Designing an antibody Fv against a plant PRORP repeat region

The target is the pentacotripeptide-repeat region of a PRORP domain-containing protein from flowering plants (Mesangiospermae).

Target sequence: MIRSGCHPNEETFNVLISAFCKNEDFDGAVQVLREMVRRSVPFDSRTVHQVCNGLEHQGKYQLAKELLKELEAKKFLQEPLGN

The site is a helical surface with adjoining loops. The binder is an antibody Fv with heavy (HC) and light (LC) chains.

Starting design: VH: EVQLVESGGGLVQPGRSLRLSCAASGFTSLLDIEHWVRQAPGKGLEWVSGIIILNDKTDYADSVKGRFTISRDNAKNSLYLQMNSLRAEDTALYYCAKSLLPFGGVPIGNYYWGQGTLVTVSS VL: DIQMTQSPSSLSASVGDRVTITCRASQSIGNYLNWFQHKPGKAPKLLIYGASSLQSGVPSRFSGSGSGTDFTLTISSLQPEDFATYYCQQSITSTPHTFGQGTKLEIK

Numbering is sequential along each chain. Binder residues are marked HC or LC, and all others belong to the target. Every structure and change in binding is a computational prediction, unconfirmed by measurement. Each round is compared with the parent sequence, the best design so far.

Problem 1. LC Thr93, in CDR-L3, grazes Gln78 and Glu79. Would LC Thr93Ser make the binder better?

Solution. Probably not; predicted binding looks unchanged, and the parent sequence stays. Serine rests against Pro80, and the missing methyl group apparently contributed little.

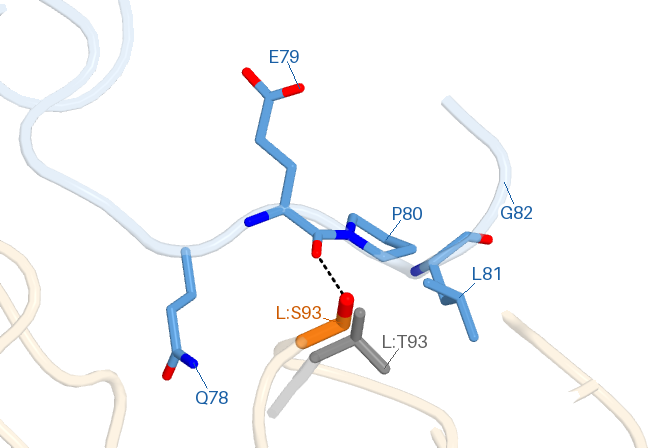
LC Thr93Ser near target Gln78, Glu79 and Pro80, with the old side chain gray, the new one orange and target residues blue. In every panel, a dashed line is a polar contact in that particular model; the text follows the consensus of the predictions, so the two can differ.

Problem 2. HC Gly104, in CDR-H3, forms a backbone hydrogen bond with Phe76. What is the binding consequence of HC Gly104Leu?

Solution. None, as predicted, so the parent sequence stays. Leucine keeps the bond and packs against Phe76 and Gln78, but HC Leu101 loses its hydrogen bond to His49 and HC Phe103 its packing there. The changes may cancel.

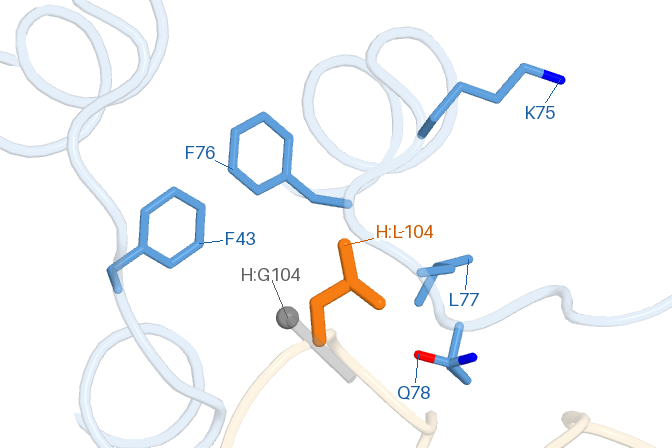
HC Gly104Leu near target Phe76, Leu77 and Gln78.

Problem 3. HC Ser29, in CDR-H1, hydrogen-bonds to Glu56. Is HC Ser29Gly a gain or a loss for binding?

Solution. Seemingly a loss, by prediction, and it is dropped. The modelled placement is too uncertain to read contacts from, but glycine has no hydroxyl to offer the carboxylate, which plausibly explains the decline.

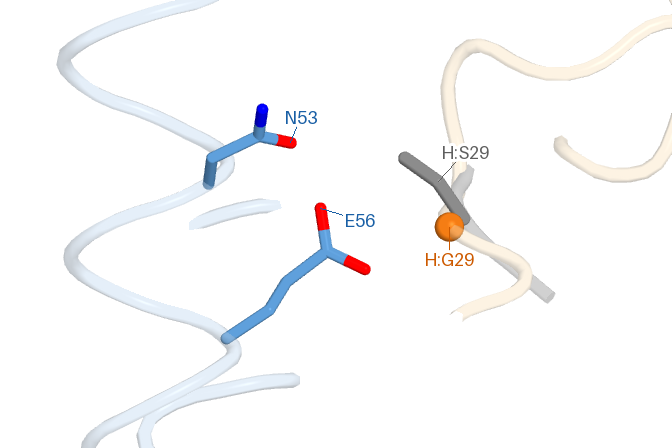
HC Ser29Gly near target Asn53 and Glu56.

Problem 4. HC Asp59, in CDR-H2, lies against Leu81. Does HC Asp59Trp damage or benefit the interface?

Solution. It likely benefits predicted binding and joins the parent sequence. Tryptophan makes no lasting target contact, while LC Ser28 reaches Asn83 and LC Tyr32 shifts from Gln78 to Pro80. Removing a charge beside a leucine may help, but the contacts give no clear explanation.

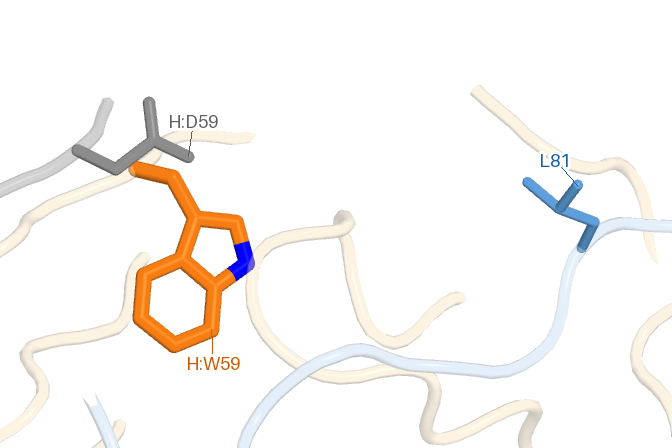
HC Asp59Trp near target Leu81.

Problem 5. HC Gly105, in CDR-H3, brushes Gln78, and LC Thr93 brushes Glu79. Evaluate the joint effect of HC Gly105Lys and LC Thr93Leu on affinity.

Solution. Predicted affinity increases, and both are carried forward. The lysine lies against Glu79, while the leucine packs against Leu77 and Gln78 and hydrogen-bonds to Gln78 through its backbone. HC Pro102 also engages Gln78, though LC Ser28 leaves Asn83. A closer fit to this target loop may be responsible, but this round cannot credit either substitution alone.

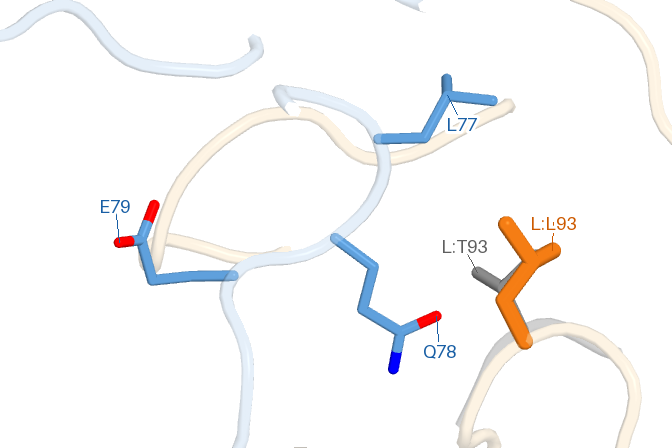
LC Thr93Leu near target Leu77, Gln78 and Glu79.

Problem 6. HC Phe103, in CDR-H3, packs among Val48, His49, Leu68, Leu71, Phe76 and Leu77, while its backbone hydrogen-bonds to Ser45. Is HC Phe103Asp enhancing, neutral or detrimental?

Solution. Strongly detrimental to predicted affinity, and it is discarded. No reliable bound arrangement emerges. Aspartate probably fails to fill this largely hydrophobic pocket, and burying its charge would be costly.

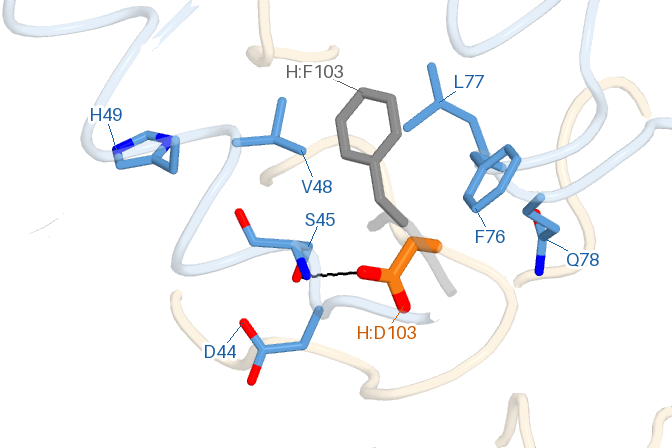
HC Phe103Asp near target Ser45, Val48, His49, Phe76 and Leu77.

Problem 7. HC Ser29 hydrogen-bonds to Glu56 in the parent sequence. Would HC Ser29Leu make the binder better?

Solution. Probably not; predicted binding looks far worse, so serine stays. Leucine touches Glu56 without a hydrogen bond, and HC Phe27 loses its packing against Glu56 and Tyr61. New contacts with Phe43 and Arg46 do not compensate. Taken with the glycine result, this suggests that the hydroxyl matters, and that bulk disturbs the neighbors too.

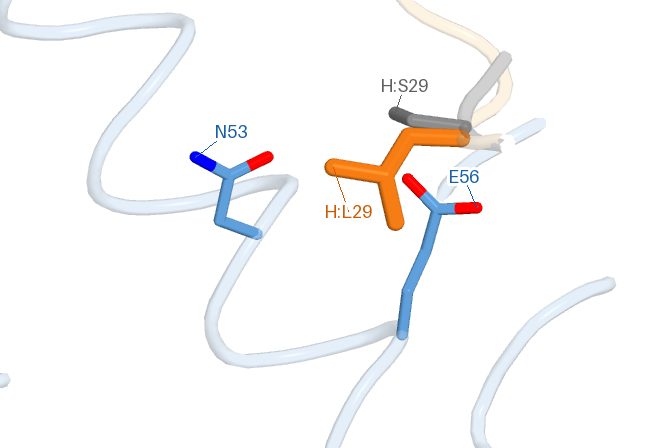
HC Ser29Leu near target Asn53 and Glu56.

Problem 8. HC Pro102, in CDR-H3, packs against Gln78 and shares a backbone hydrogen bond with it. What is the binding consequence of HC Pro102Tyr?

Solution. None is predicted, and proline stays. Tyrosine still packs against Gln78, though the bond disappears and HC Phe103 leaves Phe76. These lost contacts seem dispensable.

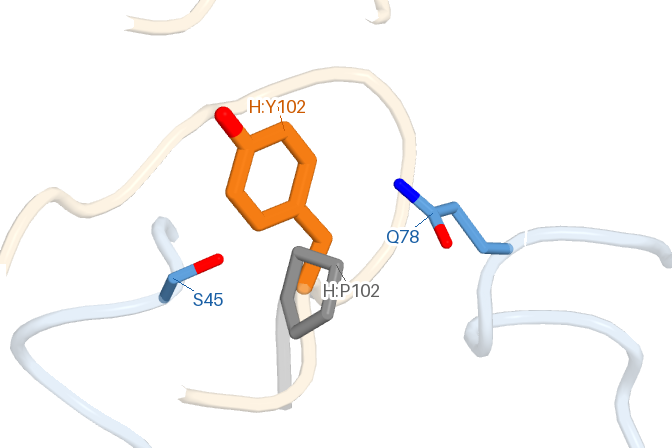
HC Pro102Tyr near target Ser45 and Gln78.

Problem 9. HC Pro102 has the same packing and backbone bond with Gln78. Is HC Pro102Gly a gain or a loss?

Solution. Seemingly neither; the prediction is a wash, and the parent sequence stands. Glycine keeps the bond without the packing. The backbones of HC Phe103, HC Gly104 and HC Val106 gain hydrogen bonds to Gln78, while LC Leu93 loses hold of it. Gln78 apparently accepts alternative partners, which may explain this position's tolerance.

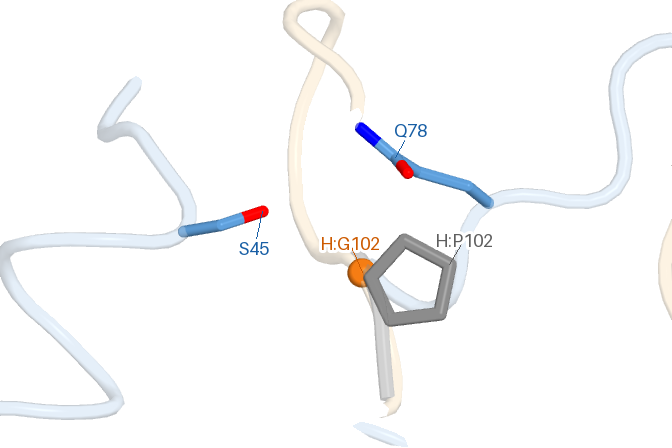
HC Pro102Gly near target Ser45 and Gln78.

Problem 10. HC Gly104 now forms backbone hydrogen bonds with Phe76 and Glu79. Does HC Gly104Ser damage or benefit the interface?

Solution. Predicted binding likely suffers, so glycine stays. Serine keeps the Phe76 bond and adds one to the Phe43 backbone, but loses the Glu79 bond. Size alone is an unlikely cause, since leucine was tolerated in an earlier parent sequence. The exchange of bonds may simply be unfavorable.

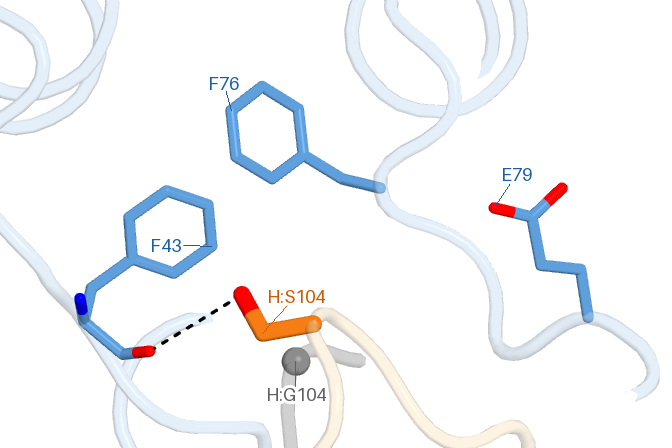
HC Gly104Ser near target Phe43, Phe76 and Glu79.

Problem 11. HC Phe103 occupies the pocket of Val48, His49, Leu68, Leu71, Phe76 and Leu77. Evaluate the effect of HC Phe103Thr on affinity.

Solution. Predicted affinity decreases sharply, and phenylalanine stays. Threonine retains backbone bonding to Ser45 but packs only against Val48 and Leu77. Since an uncharged replacement also fares badly, the pocket probably needs filling with a large nonpolar group.

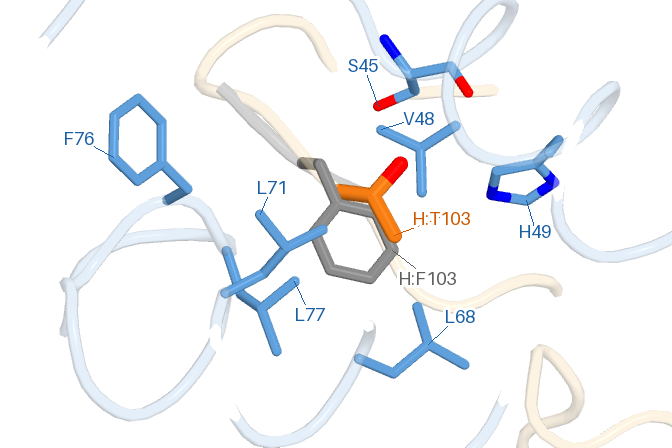
HC Phe103Thr near target Val48, His49, Leu68, Leu71, Phe76 and Leu77.

Problem 12. HC Leu54, in CDR-H2, packs against Leu68 and Lys69. Is HC Leu54Phe enhancing, neutral or detrimental?

Solution. Enhancing, by prediction, and it enters the parent sequence. Phenylalanine keeps both contacts and extends to Glu72 and Leu77, while HC Lys57 gains a salt bridge with Glu72. The broader ring likely covers more of the nonpolar surface between the helix and loop.

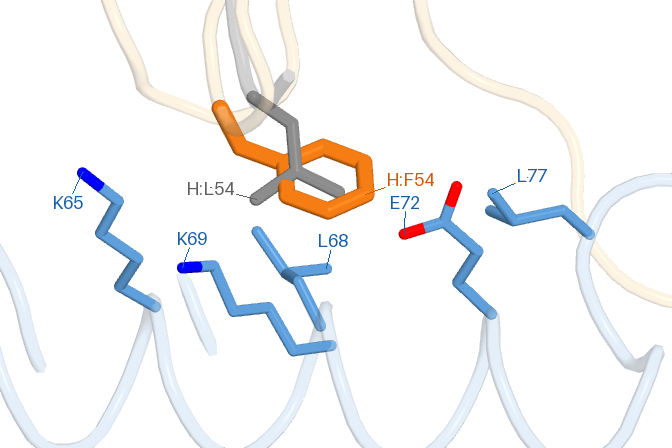
HC Leu54Phe near target Leu68, Lys69, Glu72 and Leu77.

Problem 13. HC Lys105 now only skims Glu79. Would HC Lys105Gly make the binder better?

Solution. Probably, yes; predicted binding improves, and the restored glycine is carried forward. It just brushes Gln78 and Pro80, so new contacts do not explain the gain. The lysine seems unnecessary, which suggests that LC Thr93Leu supplied the benefit in round 5, although the surrounding sequence has since changed.

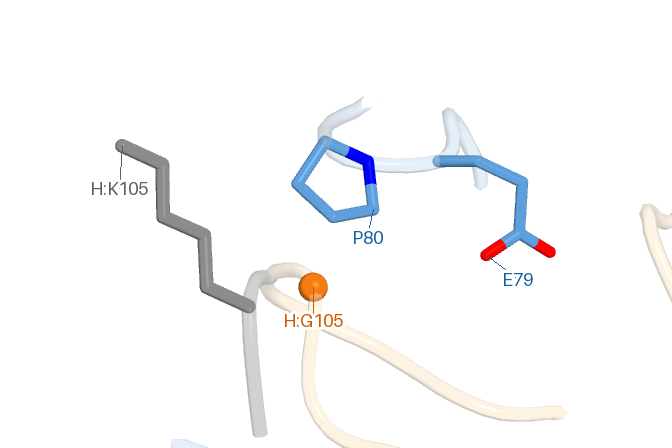
HC Lys105Gly near target Glu79 and Pro80.

Problem 14. HC Leu31, in CDR-H1, packs against His49, Cys52 and Leu68. What is the binding consequence of HC Leu31Met?

Solution. None is expected, and leucine stays. Methionine keeps those contacts and adds Val48 and Asn53. Its greater flexibility may offset the extra reach.

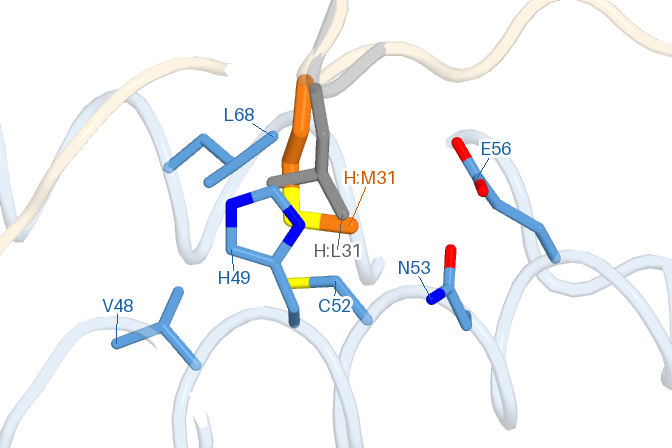
HC Leu31Met near target Val48, His49, Cys52, Asn53 and Leu68.

Problem 15. LC Tyr32, in CDR-L1, now makes only glancing contact with Glu79. Is LC Tyr32Phe a gain or a loss?

Solution. Seemingly neither, in the prediction, so tyrosine stays. Phenylalanine packs against Gln78, and the hydroxyl appears to matter little in this parent sequence.

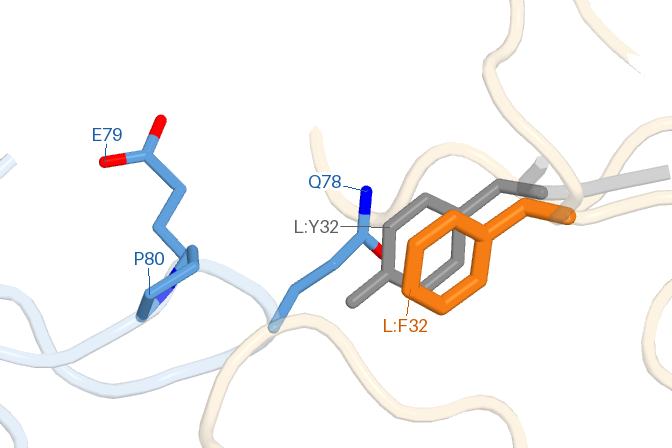
LC Tyr32Phe near target Gln78, Glu79 and Pro80.

The best design overall comes from round 13 and carries HC Leu54Phe, HC Asp59Trp and LC Thr93Leu. Its interface is modelled with confidence, and it is predicted to bind far better than the starting design.

Final design: VH: EVQLVESGGGLVQPGRSLRLSCAASGFTSLLDIEHWVRQAPGKGLEWVSGIIIFNDKTWYADSVKGRFTISRDNAKNSLYLQMNSLRAEDTALYYCAKSLLPFGGVPIGNYYWGQGTLVTVSS VL: DIQMTQSPSSLSASVGDRVTITCRASQSIGNYLNWFQHKPGKAPKLLIYGASSLQSGVPSRFSGSGSGTDFTLTISSLQPEDFATYYCQQSILSTPHTFGQGTKLEIK

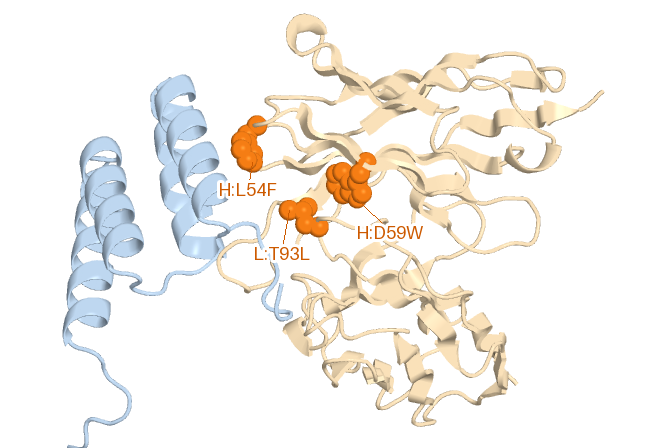
The final complex, with the target pale blue, the binder pale orange and side chains that differ from the start as orange spheres.

The predictions favor two anchors against this target: a large nonpolar ring at HC Phe103, filling the pocket of Val48, His49, Leu68, Leu71 and Leu77, and a small hydrogen-bond donor at HC Ser29, facing Glu56. Around them, they favor an aromatic ring at HC 54 spanning Leu68 to Leu77 and, less certainly, leucine at LC 93 against Leu77. Tryptophan is preferred to aspartate at HC 59, for unclear reasons.

HC 31 accepts leucine or methionine, LC 32 tyrosine or phenylalanine, and HC 102 quite different side chains. The predictions argue against small polar or charged residues at HC 103, removing the hydroxyl at HC 29, and replacing glycine with serine at HC 104 or lysine at HC 105.